# Shaping a nanobody against a ribosome hibernation promoting factor

The target was a ribosome hibernation promoting factor from Planctomycetota, possibly a single domain of it.

Target sequence: MEIIIHSRHLDATEAIKNYITKKASKLTKYSTKITKIQFTLKIEGVNNIVEAICSTAKATLVAETTNADMYAAIDLVMDKLEKQIIKQKEKLKQPRRSKKEEAAPEEEEE

Starting nanobody: QVQLVESGGGLVQAEGSLRLSCLVSGDVFRQGLLGWYRQAPGKQREFVARIYDEDDIDYADSVRGRFTISKDNSKKTLYLQMGSLQPEDTAVYYCRLSFLRSYWGQGTQVTVSS

Backbone model:
Amino acid sequence: MEIIIHSRHLDATEAIKNYITKKASKLTKYSTKITKIQFTLKIEGVNNIVEAICSTAKATLVAETTNADMYAAIDLVMDKLEKQIIKQKEKLKQPRRSKKEEAAPEEEEE
Amino acid sequence: QVQLVESGGGLVQAEGSLRLSCLVSGDVFRQGLLGWYRQAPGKQREFVARIYDEDDIDYADSVRGRFTISKDNSKKTLYLQMGSLQPEDTAVYYCRLSFLRSYWGQGTQVTVSS
Repeated sequence: MEIIIHSRHLDATEAIKNYITKKASKLTKYSTKITKIQFTLKIEGVNNIVEAICSTAKATLVAETTNADMYAAIDLVMDKLEKQIIKQKEKLKQPRRSKKEEAAPEEEEE
Repeated sequence: QVQLVESGGGLVQAEGSLRLSCLVSGDVFRQGLLGWYRQAPGKQREFVARIYDEDDIDYADSVRGRFTISKDNSKKTLYLQMGSLQPEDTAVYYCRLSFLRSYWGQGTQVTVSS
């Protein structure tokens, strides 16, 4: 998995870069198909903005957060990515048809 | 290529309502992060609202409870329903789609008279 960090109108510290890398690496426990995550860090007035573009084998996911604190913005964008990754996996699973079949254990075996 | 066209701006009295639309051409509408931004004269462009899907919607504090962002994937159209409008909401409103890069509309003027 490749992690790319860009910044605009700020010098991202090594602490911020390490924090992003550590948090982003934990997303692999939700999907092994993540190939790249690109982060863009921006400041606009008092707002810290973190945009993330997450490339998986099957889709590109986009999230953005705004917060008065950069570390909080990073945490929130990771939460959004996690939620989107889980939802992507749930979309790939077909809804169960057990109500049509009435046979729950047998369909799980199938 | 992606093009965004805003519409629905105009002049409205305070406490009034207005609905902005943004028609998006291109295949990335469903996948993109969509949002509204505004710029008043002499001020920096500011965030208003963004939507990825029904479970991922954000508002600026100044508009929360008064504005509603939504989208229609079949029409490739982003909406902003603006209620309880005040003169300080006067600005050019811009539609944005972010997918690999940002795409911006030309903007639509909203003027709220007192």

All structures and binding changes were computed, and none was measured. Residues are numbered sequentially along each chain, without an antibody numbering scheme.

The starting design lay across several target strands and a helix. On the strands, binder Leu33 in CDR1 covered target Val62, Ala63 and Glu64. That glutamate also hydrogen-bonded to the binder's framework Tyr37 and formed salt bridges with its Arg50 and Arg96. From CDR3, Ser98 hydrogen-bonded to target Glu51, and Phe99 rested on target Thr60.

CDR2 faced the helix, where binder Asp53 and Asp55 paired with target Lys87, Asp56 and Asp58 paired with target Lys80, and Tyr52 lay against target Gln84.

Each trial made swaps in the working design, the best one so far.

## Trial 1

With aspartate 55 to glycine and phenylalanine 99 to valine, the complex was predicted to be far more loosely bound. No reliable pose emerged. Glycine removed a CDR2 charge that had paired with target Lys87, and valine offered target Thr60 less surface than the ring had. Either loss could have mattered.

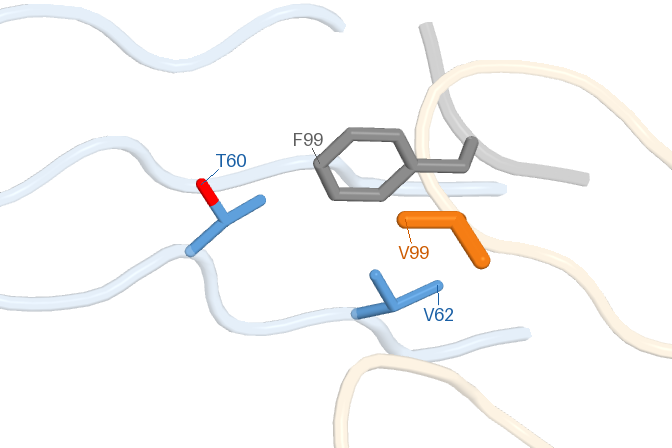
Phenylalanine 99 to valine near target Thr60 and Val62, with the old side chain gray, the new one orange and target residues blue. Here and below, any dashes link polar atoms that lie close in one sampled model; the text follows the consensus of the predictions, so the two can differ.

## Trial 2

In the variant with arginine 96 to glutamine and phenylalanine 99 to leucine, the modelled interaction was greatly weakened. The binder could not be placed with confidence. Arg96 had bridged target Glu51 and Glu64, an attraction that may have outweighed repulsion from nearby target Lys42. Glutamine lacked that charge, and leucine also removed the ring over target Thr60.

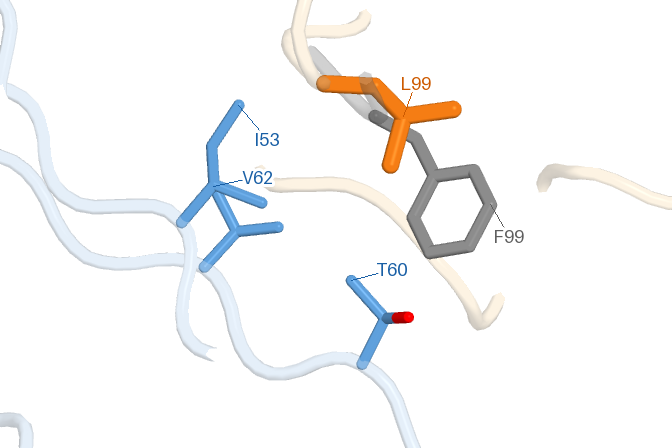
Phenylalanine 99 to leucine, laid onto the earlier pose near target Ile53, Thr60 and Val62.

## Trial 3

The predicted call for arginine 50 to lysine with tyrosine 52 to isoleucine was a large loss. The pose became uncertain. Arg50 had paired with target Glu64 while hydrogen-bonding to target Thr66. Lysine kept the charge but lacked the broad guanidinium group suited to reaching several partners. Isoleucine, meanwhile, removed the ring beside target Gln84.

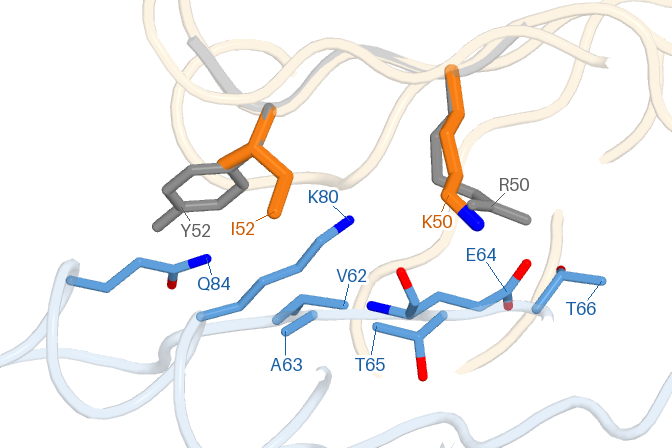
Arginine 50 to lysine and tyrosine 52 to isoleucine, laid onto the earlier pose near target Glu64, Thr66 and Gln84.

## Trial 4

The expected effect on affinity of valine 28 to threonine with arginine 30 to serine was beneficial. Neither CDR1 position touched the target steadily before or after, so the contacts did not explain the gain. Both swaps entered the working design.

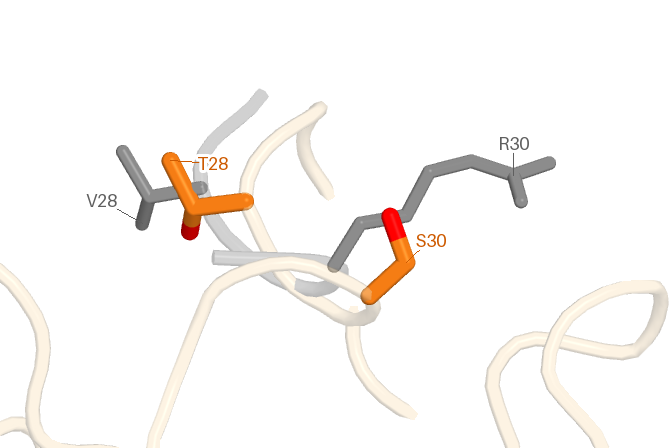
Valine 28 to threonine and arginine 30 to serine, with no target residue close enough to draw.

## Trial 5

Under aspartate 27 to arginine and serine 98 to leucine, the interaction was predicted to be favoured. Arg27 reached Glu107 in the target's acidic tail, where aspartate had made no steady contact. Leu98 traded a hydrogen bond with target Glu51 for packing against it, a reminder that glutamate has a nonpolar stem. Binder Leu33 and Tyr52 also gained contact with target Ala63 and Val62, respectively. Closer packing may have helped, and both swaps were kept.

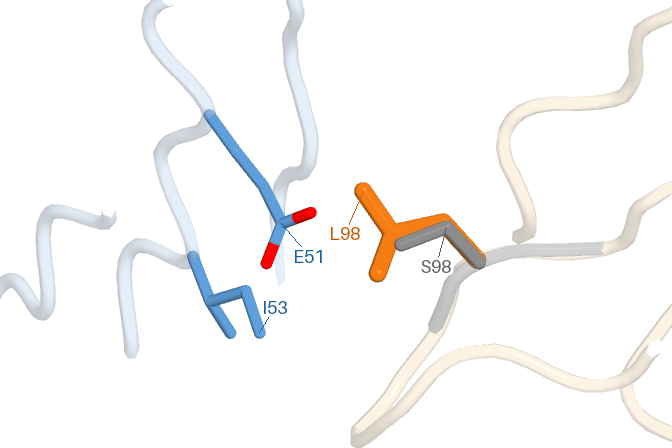
Serine 98 to leucine near target Glu51 and Ile53, with the old binder laid onto the new pose.

## Trial 6

Arginine 50 to glutamate with aspartate 56 to tryptophan was a probable large impairment of predicted binding. No dependable pose remained. On the earlier pose, Glu50 would have faced the like charge of target Glu64, and bulky, neutral Trp56 could not have replaced the salt bridge to target Lys80.

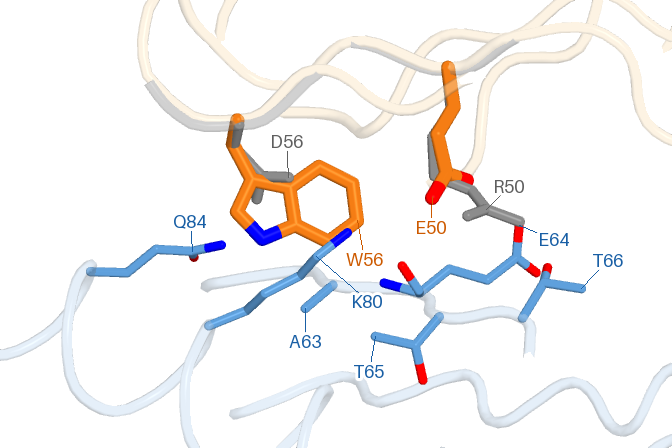
Arginine 50 to glutamate and aspartate 56 to tryptophan, laid onto the earlier pose near target Glu64 and Lys80.

## Trial 7

With arginine 50 to glycine and tyrosine 103 to glutamine, the modelled complex seemed much more loosely bound. Its arrangement was unresolved. Glycine removed the side chain that had engaged target Glu64, Thr65 and Thr66, while binder Tyr103 had hydrogen-bonded to target Glu109. Every replacement of Arg50 had fared badly, suggesting a need for arginine, though each came with another swap.

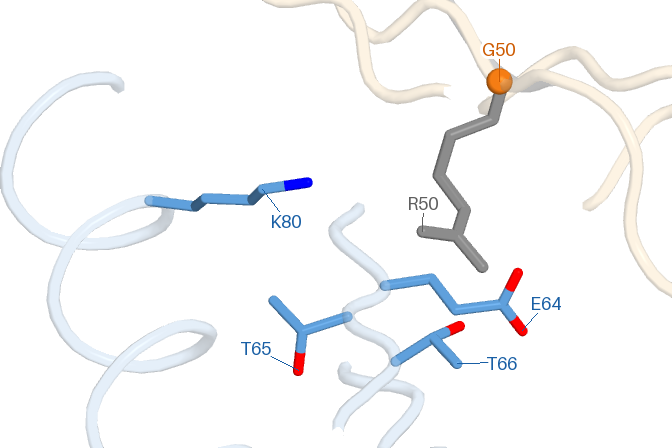
Arginine 50 to glycine, laid onto the earlier pose near target Glu64, Thr65, Thr66 and Lys80.

## Trial 8

In the variant with arginine 27 to asparagine and aspartate 56 to glutamine, the computed interaction was sharply weakened. Asn27 lost hold of the target's tail. Gln56 only grazed target Lys80, Lys83 and Gln84, where aspartate had formed a salt bridge with Lys80. The binder shifted: its Arg50 and Tyr52 found the backbone of target Glu64 but left Thr66 and Val62, respectively. The charge at 56 may have helped fix the pose.

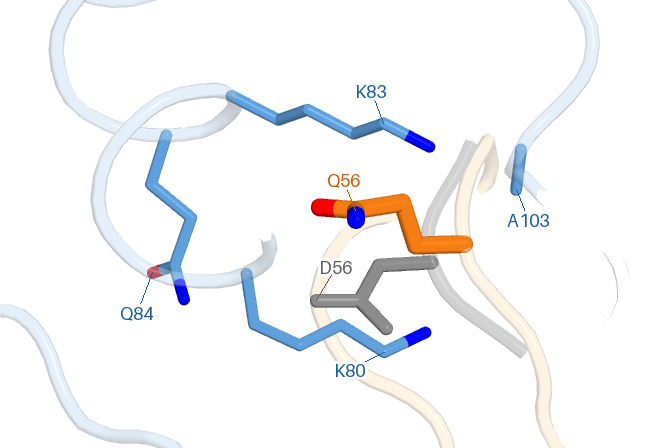
Aspartate 56 to glutamine near target Lys80, Lys83 and Gln84, with the old binder laid onto the new pose.

## Trial 9

The predicted call for aspartate 53 to glutamate with aspartate 56 to tyrosine was a heavy loss. No convincing placement was found. Glu53 retained the charge that had paired with target Lys87, on a longer arm, whereas Tyr56 gave up the charge facing target Lys80. This fitted a need for an acid at 56 without isolating it.

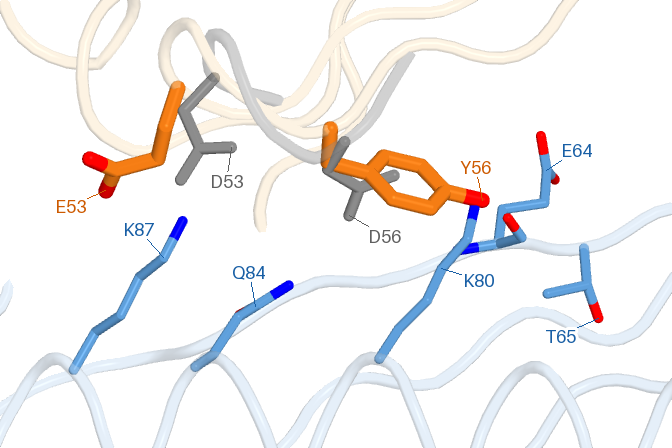
Aspartate 53 to glutamate and aspartate 56 to tyrosine, laid onto the earlier pose near target Lys80, Gln84 and Lys87.

## Trial 10

The expected effect on affinity of tyrosine 52 to leucine with leucine 98 to histidine was strongly detrimental. Leu52 still met target Gln84 but lost tyrosine's hydrogen bond to it and the contact with target Val62. The more polar His98 only brushed target Glu51, Ile53 and Val62, and binder Leu33 left target Ala63. Packing over the strands had apparently loosened.

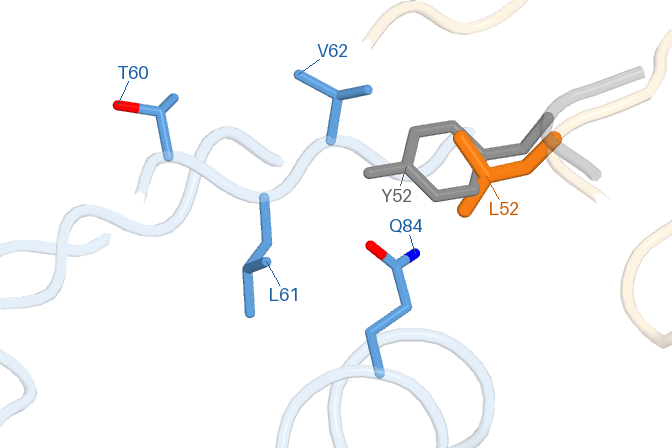
Tyrosine 52 to leucine near target Leu61, Val62 and Gln84.

## Trial 11

Under aspartate 58 to asparagine and leucine 98 to phenylalanine, predicted binding was essentially unaffected. Asn58 held target Lys80 by a hydrogen bond instead of a salt bridge. Phe98 extended leucine's contact with target Glu51 to Ile53 and Val62. Both swaps may have been harmless, or a gain may have offset a loss. Neither was kept.

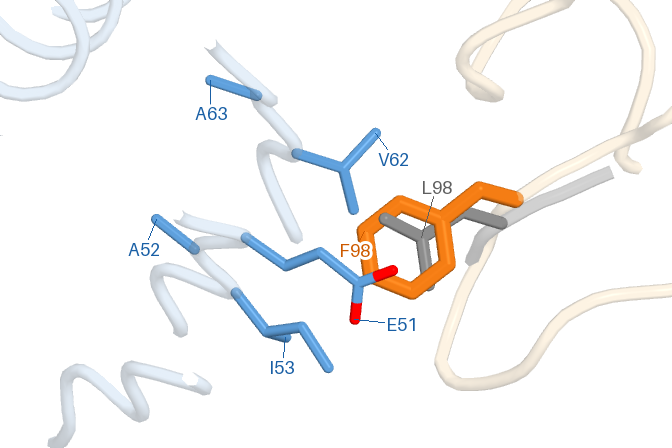
Leucine 98 to phenylalanine near target Glu51, Ile53 and Val62.

## Trial 12

Aspartate 53 to glutamine with phenylalanine 99 to tryptophan was a probable impairment of modelled binding. Gln53 lost the salt bridge to target Lys87 and barely reached target Thr60, Leu61 and Gln84. Trp99 spread from target Thr60 onto Val62. The pose shifted, drawing binder Arg50 off target Thr66 and moving binder Tyr52 from target Val62 toward Ala63, Glu64 and Lys80. The new contacts apparently did not repay those lost.

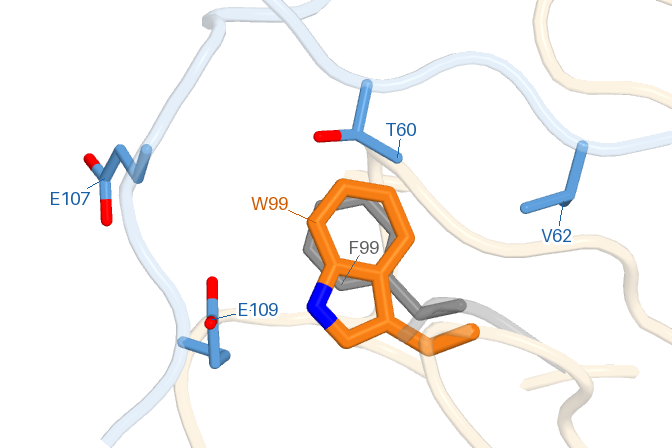
Phenylalanine 99 to tryptophan near target Thr60 and Val62.

## Trial 13

With threonine 28 to valine and phenylalanine 99 to tyrosine, the predicted complex seemed about as tightly bound. Val28 gained a hydrogen bond to target Glu106 through its backbone, which requires no particular side chain. Tyr99 rested on target Thr60 as phenylalanine had, suggesting room for a hydroxyl. The working design stood.

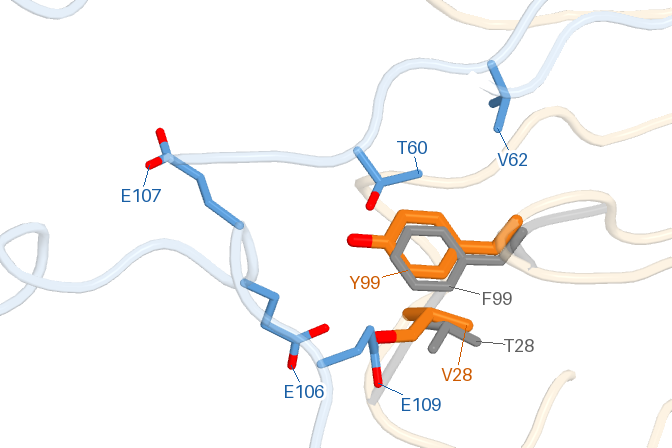
Phenylalanine 99 to tyrosine and threonine 28 to valine, with target Thr60, Val62 and Glu106.

## Trial 14

In the variant with glycine 32 to leucine and leucine 98 to tyrosine, the predicted interaction was severely weakened. No trustworthy pose resulted. Gly32 had just touched target Val62, and Leu98 had lain against target Glu51. Enlarging both may have crowded neighbouring spots on the strands.

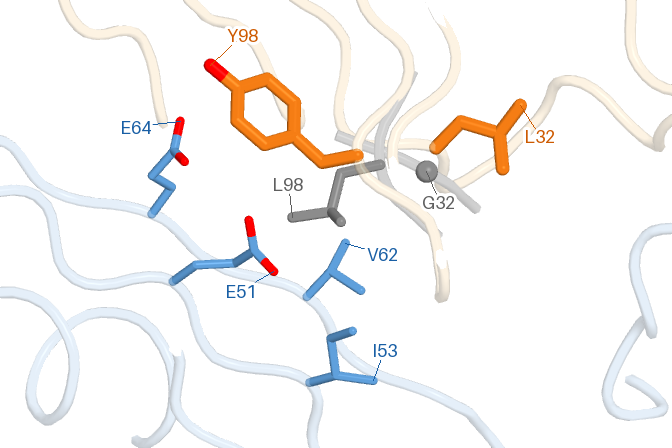
Glycine 32 to leucine and leucine 98 to tyrosine, laid onto the earlier pose near target Glu51, Ile53 and Val62.

## Trial 15

The computed binding call for leucine 33 to lysine with arginine 96 to tyrosine was a large loss. The binder found no settled position. Lysine put a charge where leucine had covered target Val62, Ala63 and Glu64, while tyrosine removed the charge bridging target Glu51 and Glu64. A positive charge nearby was apparently no substitute.

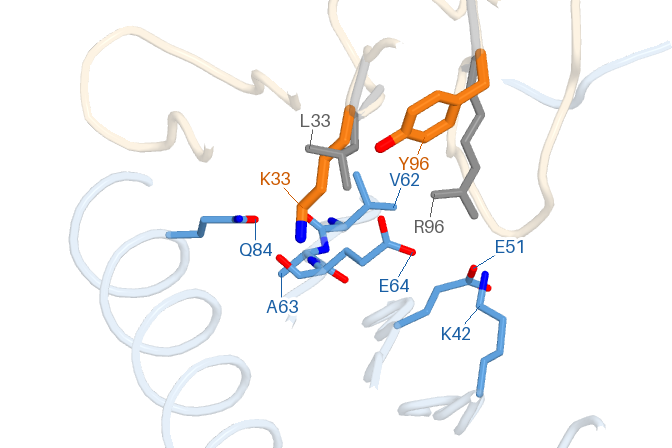
Leucine 33 to lysine and arginine 96 to tyrosine, laid onto the earlier pose near target Glu51, Val62 and Glu64.

## Trial 16

For arginine 27 to aspartate with threonine 28 to valine, no real effect on affinity was expected. Asp27 gave up the contact with target Glu107, and position 28 touched nothing steadily either way. Both swaps restored starting residues, hinting that the earlier gains owed more to Ser30 and Leu98. The working design kept Arg27 and Thr28.

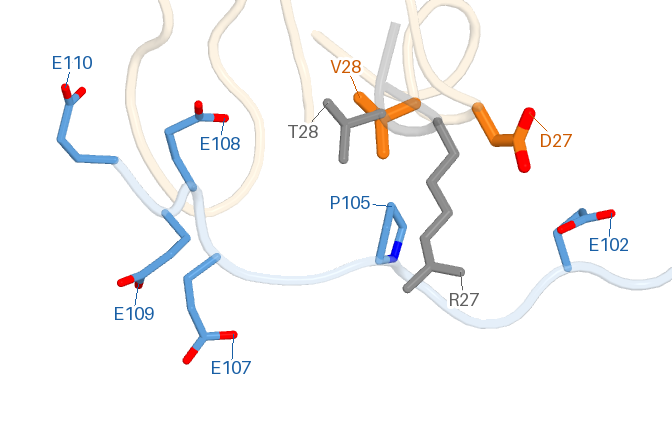
Arginine 27 to aspartate and threonine 28 to valine near the target's tail, including Glu107 and Glu109.

## Trial 17

Under arginine 96 to tyrosine and leucine 98 to arginine, the interaction was predicted to be strongly disfavoured. The pose could not be established. Moving the arginine along CDR3 removed both the original bridge between target Glu51 and Glu64 and the leucine lying against Glu51. The position of the charge probably mattered.

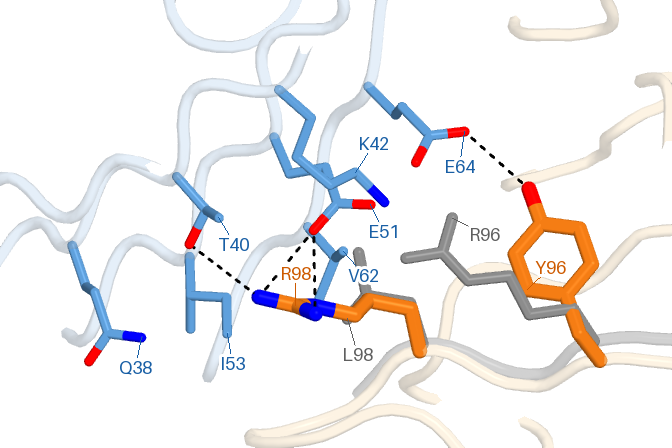
Arginine 96 to tyrosine and leucine 98 to arginine near target Lys42, Glu51, Ile53 and Glu64.

## Trial 18

Glycine 32 to valine with leucine 100 to asparagine was a probable improvement in predicted binding. Val32, like glycine, only skimmed target Val62. Asn100 gave up leucine's contact with target Thr60 and lightly touched Ile53. The new contacts came elsewhere: binder Leu98 settled against target Ile53, and the backbone of framework Phe47 hydrogen-bonded to target Glu44. The swaps may have helped the binder seat itself, and both were kept.

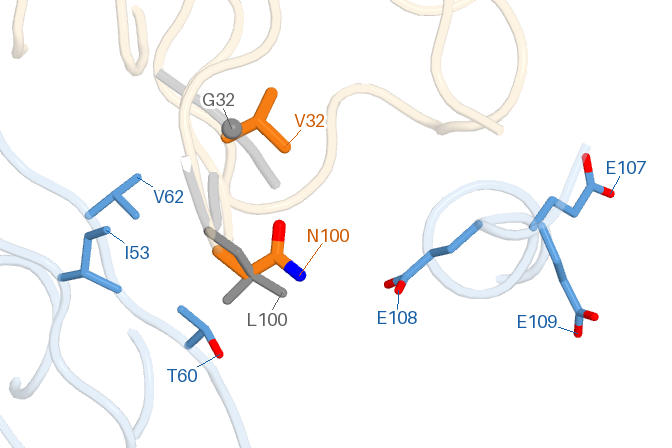
Glycine 32 to valine and leucine 100 to asparagine near target Ile53, Thr60 and Val62.

## Trial 19

With valine 32 to threonine and leucine 98 to phenylalanine, the modelled complex seemed far more loosely bound. No credible pose survived. Threonine brought a hydroxyl near target Val62, and phenylalanine enlarged a side chain already fitted against target Glu51, Ile53 and Val62. Phe98 had been tolerated in trial 11, so Thr32 or the changed surroundings may have been responsible.

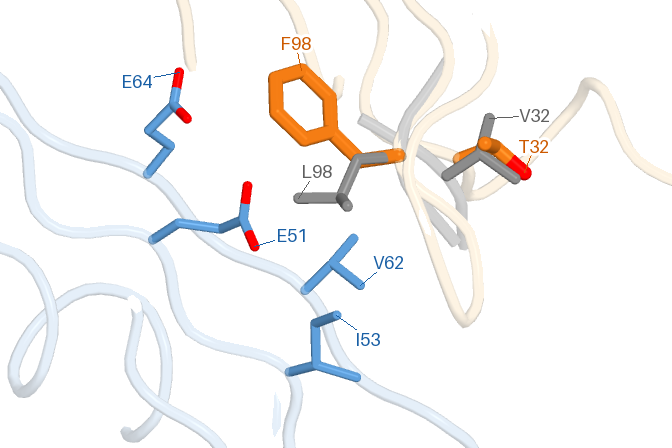
Valine 32 to threonine and leucine 98 to phenylalanine, laid onto the earlier pose near target Glu51, Ile53 and Val62.

## The final design

The best design came from trial 18. It carried Arg27, Thr28, Ser30, Val32, Leu98 and Asn100, had a confidently modelled interface, and was predicted to bind far better than the start.

Final nanobody: QVQLVESGGGLVQAEGSLRLSCLVSGRTFSQVLLGWYRQAPGKQREFVARIYDEDDIDYADSVRGRFTISKDNSKKTLYLQMGSLQPEDTAVYYCRLLFNRSYWGQGTQVTVSS

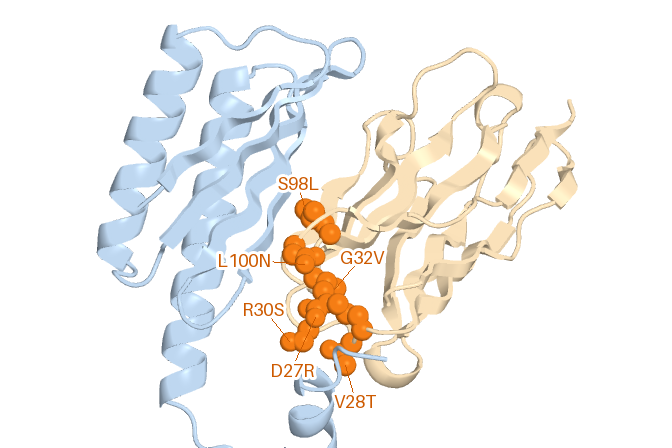
The whole final complex, with the target pale blue, the binder pale orange and side chains that differ from the start as orange spheres.

## What this target wanted

Because swaps came in pairs, preferences at single positions remained inferences. On the strands, the predictions favoured arginine at binder positions 50 and 96, facing target Glu64 and, for Arg96, Glu51. Binder Tyr37 also held Glu64. Around these polar contacts they favoured leucine at 33 over target Ala63 and Glu64, leucine at 98 over Glu51, Ile53 and Val62, and phenylalanine or tyrosine at 99 over Thr60.

Along the helix, they favoured an acidic CDR2, with binder Asp53 and Asp55 facing target Lys87 and Asp56 facing Lys80. Asp58 seemed more negotiable. Binder Tyr52 linked helix and strand through target Gln84 and Val62.

At the edges, Ser30 and the pairing of Val32 with Asn100 accompanied predicted gains, while contacts with the target's acidic tail seemed dispensable. The predictions argued against replacing Arg50 or Arg96, neutralising the aspartates at 53, 55 or 56, putting charged or polar side chains at 33 or 98, and enlarging 32 and 98 together.